Side-chain replacements in a nanobody designed against Tdi1

The target was the T6SS immunity protein Tdi1 C-terminal domain-containing protein from Mucilaginibacter.

Target sequence: MDYYLDELIINLNGINAAGLMDTWLWLIKDFKEILMISKLGDLFFIGYDDCIYWLATDMCDLSKVADDKQEFYSFLNDDEKVDNWFMPQLLKELEDACIYLGDHQVYSYKKMPVLGGEYTVNNLKPVDVKIHFEFIGIIGEQIKDLPNGTNVKIKIVD

Starting nanobody, numbered sequentially rather than by an antibody scheme: EVQLQASGGGLVQAGGSLRLSCAASGRTEYIYVMAWFRQAPGKEREFVTAISKSGGSTSYTDSVKGRFTISRDNAKNTVYLEMNSLKPEDTAVYYCATAPRDYGDGVVREIYVQYWGQGTQVTVSS

Predicted complex (target, then binder):
Amino acid sequence: MDYYLDELIINLNGINAAGLMDTWLWLIKDFKEILMISKLGDLFFIGYDDCIYWLATDMCDLSKVADDKQEFYSFLNDDEKVDNWFMPQLLKELEDACIYLGDHQVYSYKKMPVLGGEYTVNNLKPVDVKIHFEFIGIIGEQIKDLPNGTNVKIKIVD
Amino acid sequence: EVQLQASGGGLVQAGGSLRLSCAASGRTEYIYVMAWFRQAPGKEREFVTAISKSGGSTSYTDSVKGRFTISRDNAKNTVYLEMNSLKPEDTAVYYCATAPRDYGDGVVREIYVQYWGQGTQVTVSS
Repeated sequence: MDYYLDELIINLNGINAAGLMDTWLWLIKDFKEILMISKLGDLFFIGYDDCIYWLATDMCDLSKVADDKQEFYSFLNDDEKVDNWFMPQLLKELEDACIYLGDHQVYSYKKMPVLGGEYTVNNLKPVDVKIHFEFIGIIGEQIKDLPNGTNVKIKIVD
Repeated sequence: EVQLQASGGGLVQAGGSLRLSCAASGRTEYIYVMAWFRQAPGKEREFVTAISKSGGSTSYTDSVKGRFTISRDNAKNTVYLEMNSLKPEDTAVYYCATAPRDYGDGVVREIYVQYWGQGTQVTVSS
């Protein structure tokens, strides 16, 4: 099944990206520019080494996914990679449940999967993209060394 | 919710073979990666092998490459582990596991695992 990229990512027109990754500096060291943001609130970005990186906000995981932009776009023809990166079946279920994104919103987990949350419609809600990255970056830093499934209270000071 | 039922363990002589199975039930449409981990006595659980949803991408820890083969039957929601040329150091409880995504090099870290099976004992005698 073929997917158009526009169905999988948010529109960045009009987004003020300044400070978007400020709460992620504990993990992201080489951020040059945004390539795309998925509807599930993941970031694909270009590093100063021209490599393409994927920040998966469900697990607060950073990985290199391509050596350059051309290679990354070639991988978008691979349905398995598209399924892995964008989870289009979950997006379809959200839309079928009449849960839609507004301008500059992403589907953000109510309970993050790294903390035991499920990949279900009931665990996702539209959130402003800047708030999503800010909040998850704060949580990710607090939990970065914890084992999977550990119950913790998240401190939000100030 | 996903339930995983692993089976096929047992006692085998070094150099022998075993085939493990792991059947998944429940909300299986969101299972992207199926994997096997193992835990030897007194050791931490370690990644063994993983397979993608299509079966087109597999990964293996170095100590099992060439001896173990993972395969997947999506019609049955079942993953198989064919273990050949078994060694005493392969003795462990083997756990099947699922993850919704592959976050990198095909190795599934425990933190990525969403559901675990009960485990099945493999004992390789010298």

All structures and binding effects were predicted by computation, and none was measured.

In trial 1, the nanobody replacements Y30S in CDR1 and S54I in CDR2 left predicted binding about the same. Serine gave up the tyrosine's contacts with target Q89 and E93, while isoleucine traded a side-chain hydrogen bond to target E80 for packing and backbone bonds. Losses and gains may have cancelled, and the starting design remained the current lead.

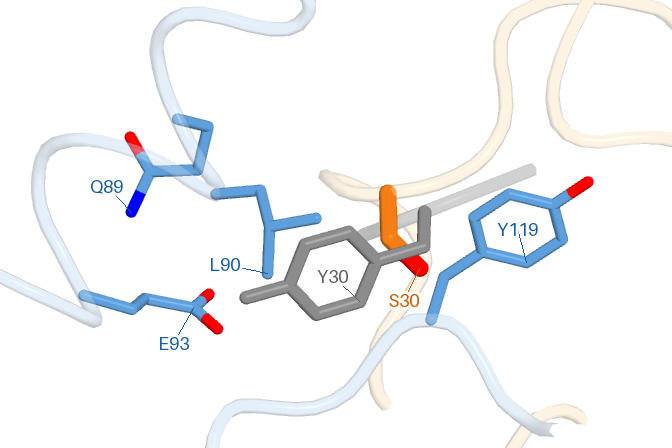
Y30S near target Q89 and E93, with the old side chain gray, the new one orange and target residues blue. Dashes in these pictures mark polar contacts in a single prediction; only those that persist from model to model count as bonds in the text.

Trial 2 paired Y30R with K53N in CDR2 and performed much like the current lead in silico. Arginine exchanged the ring's packing for a salt bridge to target E93 and contacts with target Y119 and T120, and binder N53 made a backbone bond to target E80. Binder Y32 lost its packing, perhaps offsetting these gains. Neither replacement was kept.

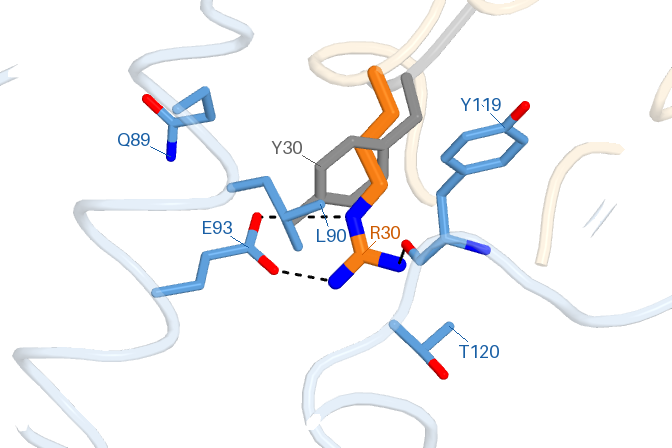
Y30R near target E93, Y119 and T120.

Trial 3, R27N in CDR1 with G104Y in CDR3, was predicted to weaken binding. The short, neutral asparagine lost the salt bridge to target E93, a plausible cost that the tyrosine's new hydrogen bond to target D61 apparently did not repay. The pair was dropped.

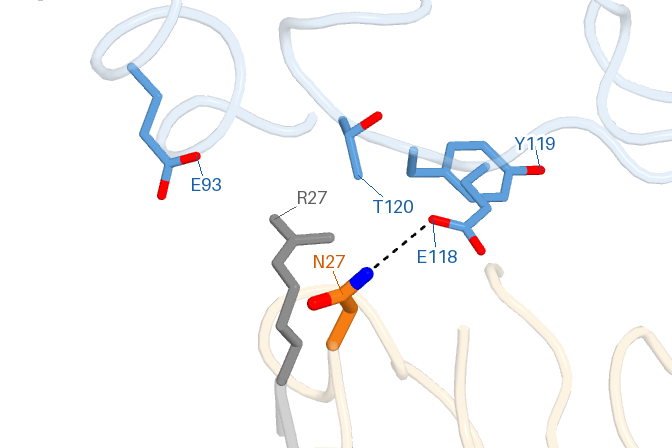
R27N near target E93 and T120.

With Y103R and G104Y in CDR3, trial 4 underperformed badly in silico. Binder Y103 had rested against target W54, A56, D58, M59 and D61 and hydrogen bonded to D58 and Y119. The variant could not be placed reliably, so its contacts offered no explanation, though changing adjacent residues may have disturbed the loop.

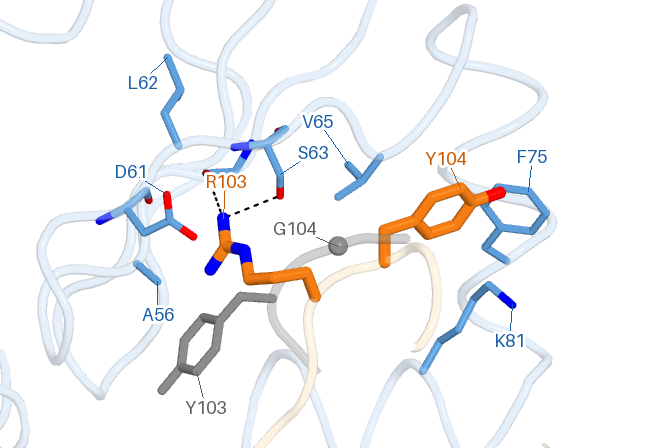
Y103R and G104Y near target W54, A56, D61 and S63.

Trial 5 combined K53R with I111L in CDR3, and predicted binding held level. Leucine preserved the hydrophobic packing against target V114 and N148. Arginine added a salt bridge to target D83 without evident benefit, and the current lead stood.

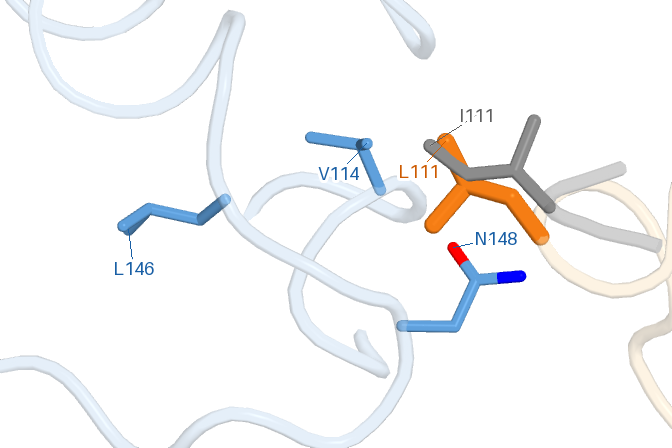
I111L near target V114 and N148.

In trial 6, R27K and the CDR3 replacement R101Y made the modelled interface deteriorate sharply. No dependable binding arrangement emerged. Binder R101 had formed salt bridges with target D42 and D58, packed against W54 and M87, and bonded to the backbone of N84 and W85. Since lysine conserved the charge at binder position 27, losing this network was the likelier cause.

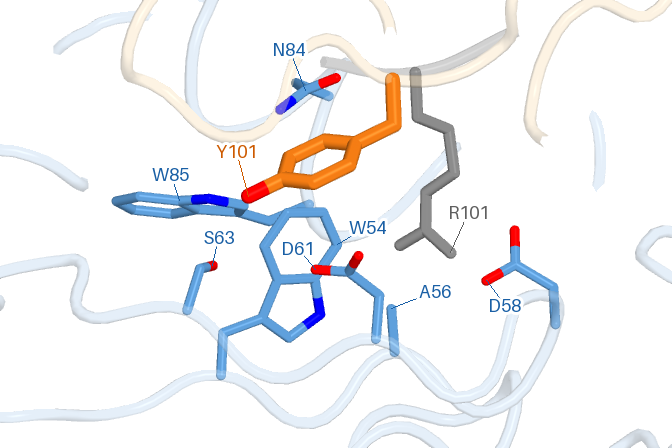
R101Y laid onto the earlier design's pose, near target W54, D58, N84 and W85.

The trial 7 variant, with Y30I and Y103L, was predicted to bind far more weakly. Isoleucine only grazed target E93, and leucine scarcely reached target D61 and S63. Hydrophobicity alone seemed a poor substitute for the tyrosines' broad rings and hydrogen-bonding hydroxyls.

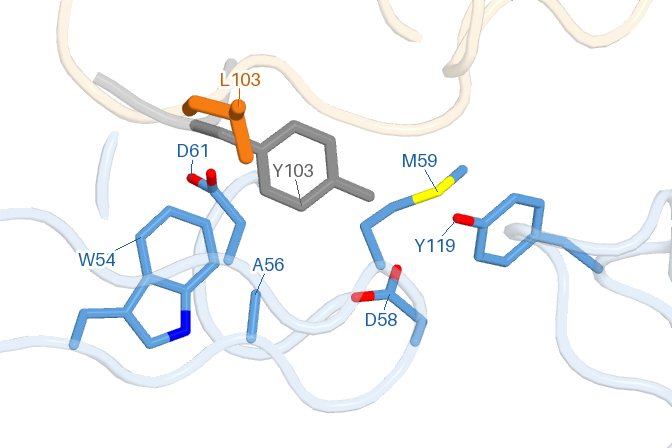
Y103L near target W54, D58, M59 and D61.

Trial 8 introduced Y32N in CDR1 and Q114R in CDR3, and the modelled interface improved. Asparagine surrendered the tyrosine's hold on target E80 and N84. Arginine, however, lay against target Y119, which glutamine had only brushed, and bonded to the backbone of target P113. Its reach may have helped, although neither replacement was tested alone. Both entered the current lead.

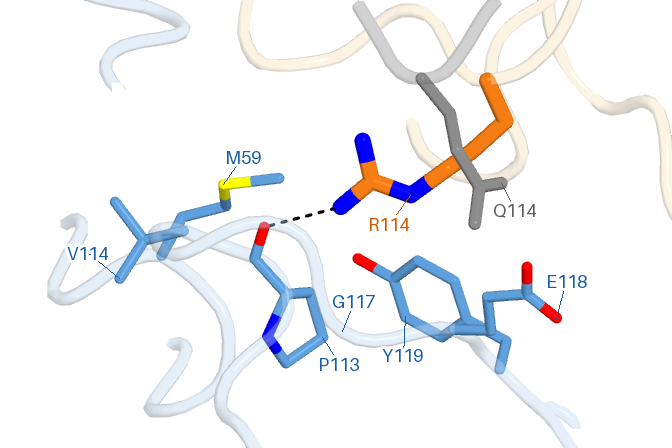
Q114R near target P113 and Y119.

R27K and R114S, in trial 9, made little difference to predicted binding and were not retained. Lysine maintained the salt bridge to target E93. Serine lost the contacts with target P113 and Y119, which cautioned against crediting the previous gain to binder R114 alone.

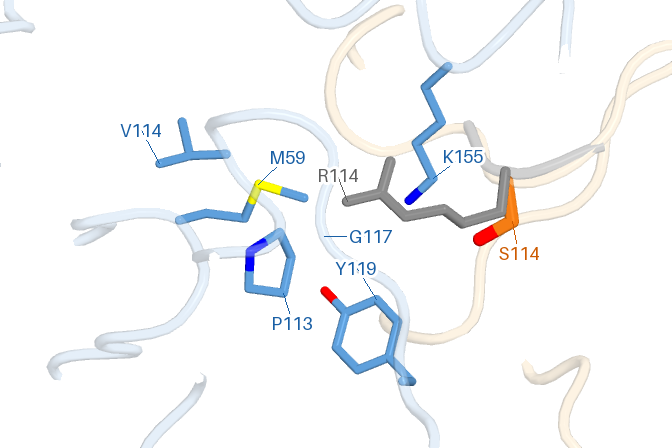
R114S near target P113 and Y119.

Trial 10, Y103G with R114Y, was predicted to weaken binding greatly. The nanobody had no trustworthy placement. Glycine removed the ring that had covered the target patch around W54 and M59 and probably loosened CDR3, but the tyrosine at binder position 114 could also have contributed.

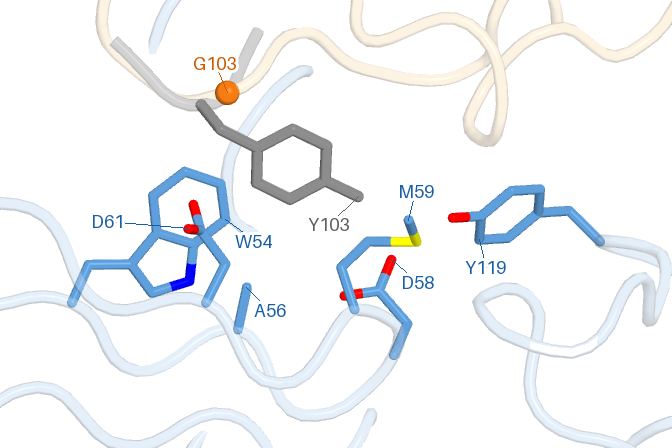
Y103G near target W54, D58 and M59.

In trial 11, Y30T and the CDR3 replacement Y112F underperformed the current lead in silico. Threonine did not sustain the contacts with target Q89 and E93. Phenylalanine still met target M59 but lacked the hydroxyl that had bonded to target D61. Either loss could have mattered.

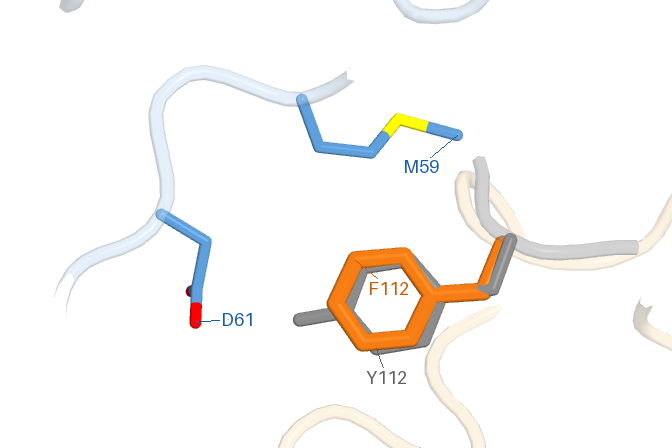
Y112F near target M59 and D61.

Trial 12 put P100M and R114Y into CDR3, and the modelled interface deteriorated severely. Both original residues had pressed against target Y119, whereas the variant's position was too uncertain to interpret. Losing proline's rigidity or accommodating a bulky ring might have been responsible.

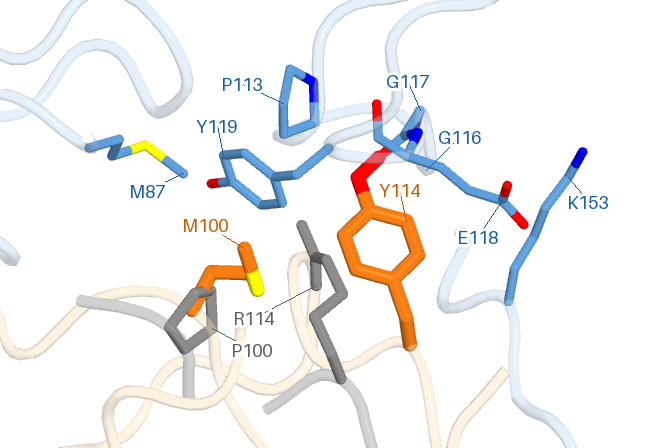
R114Y and P100M near target M87, P113 and Y119.

With S52R in CDR2 and D102I in CDR3, the trial 13 design was predicted to bind much more weakly. Isoleucine kept the backbone bond to target N84, and arginine packed against target E80, which serine had touched lightly. However, the nanobody shifted, binder K53 and S54 lost their backbone bonds to target E80, and CDR1 approached like charges on the target. Crowding by arginine was one possible cause.

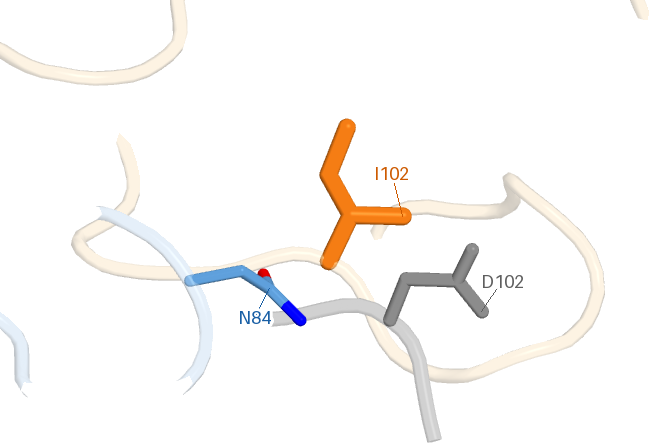
D102I near target N84.

Trial 14 combined S54D with R101T and underperformed by a wide margin in silico. It yielded no reliable complex. Threonine lacked the length and charge to bridge target D42 and D58, while aspartate put a negative charge where serine had bonded to target E80. Both were plausible liabilities.

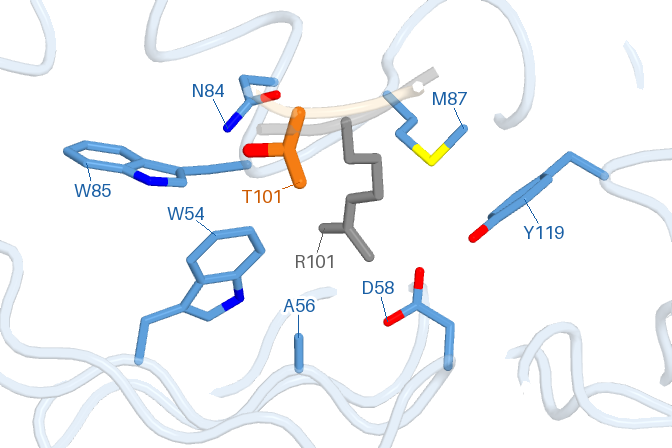
R101T laid onto the earlier design's pose, near target W54, D58 and M87.

In trial 15, N32Q and R114K left predicted affinity essentially unchanged. The longer glutamine packed against target N84, and lysine swapped arginine's contacts for a salt bridge to target E118. These conservative exchanges were not carried forward.

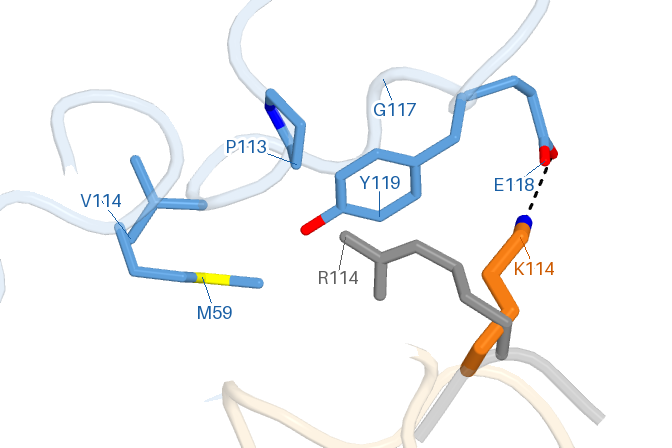
R114K near target P113, E118 and Y119.

Trial 16, E29S in CDR1 with S54I, was predicted to strengthen binding, and both joined the current lead. Isoleucine replaced hydrogen bonding to target E80 with packing against E80 and N84. Binder G55 gained a backbone bond to target E80, and binder Y30 reached target M87 and L90. Binder E29 had made no lasting contact, but removing its charge may have eased repulsion from this acidic surface.

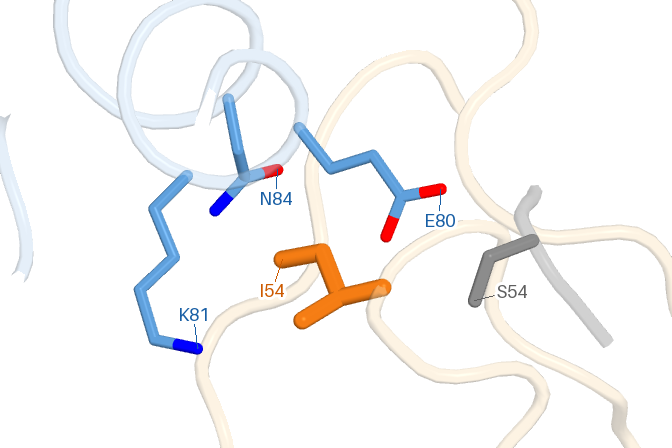
S54I near target E80 and N84, with the old binder laid onto the new pose.

In trial 17, S29A and Y30V outperformed the current lead in silico and were adopted. Alanine settled against target Q89, which serine had only skimmed. Valine also packed there but gave up the tyrosine's contacts with target M87, L90 and E93, so the contacts did not readily explain the gain.

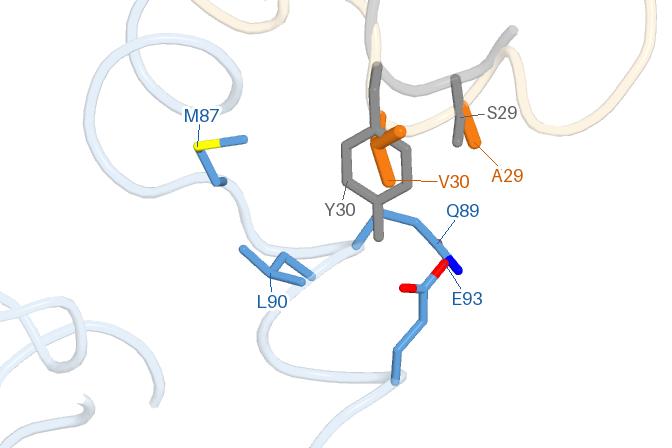
Y30V and S29A near target M87, Q89, L90 and E93.

Trial 18 paired I54Y with Y103R and roughly matched the current lead in silico, so neither was kept. The new tyrosine extended the contacts around target E80 to D79 and D83. Arginine formed salt bridges with target D58 and D61 and still packed against M59. Charge pairing or the added CDR2 contacts may have compensated for the lost ring, in contrast to trial 4, where the background and partner replacement differed.

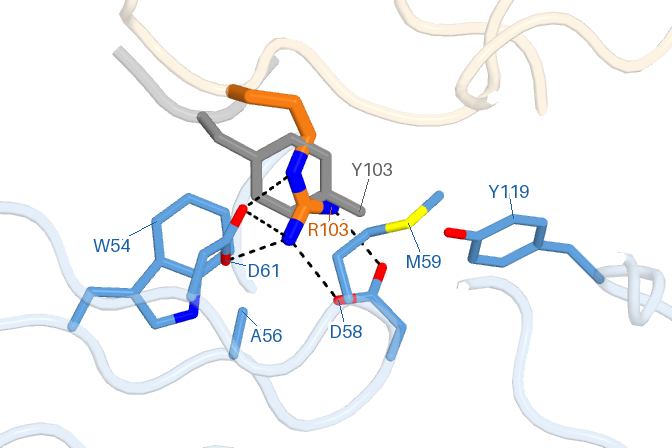
Y103R near target D58, M59 and D61.

The best design came from trial 17 and was predicted to bind far more tightly than the start, with a confidently modelled interface. Overall, it carried E29A, Y30V, Y32N, S54I and Q114R.

Final nanobody: EVQLQASGGGLVQAGGSLRLSCAASGRTAVINVMAWFRQAPGKEREFVTAISKIGGSTSYTDSVKGRFTISRDNAKNTVYLEMNSLKPEDTAVYYCATAPRDYGDGVVREIYVRYWGQGTQVTVSS

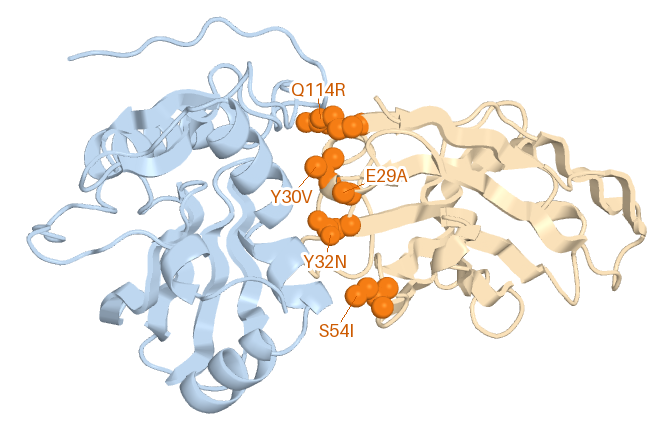
The final complex, with the target pale blue, the binder pale orange and side chains that differ from the start as orange spheres.

For this acidic target, the predictions favored an interface centred on binder positions 101 and 103, although paired replacements made each assignment an inference. Position 101 appeared to need arginine, reaching target D42 and D58. Position 103 suited a large side chain able both to pack and to make polar bonds: tyrosine or, in one setting, arginine. Nearby, the predictions supported keeping binder P100, G104 and Y112 and an aliphatic residue at 111, while 114 tolerated arginine, lysine or serine.

Around that core, the favored binder had a positive charge at 27 for target E93, small nonpolar residues at 29 and 30 against target Q89, and an amide at 32. Its CDR2 backbone bonded to target E80, with isoleucine at 54 packing alongside. The predictions argued against removing R101 or putting leucine or glycine at 103. Arginine at 52, isoleucine at 102, aspartate at 54 and tyrosine at 114 also warranted caution, since each appeared only in designs predicted to bind far more weakly.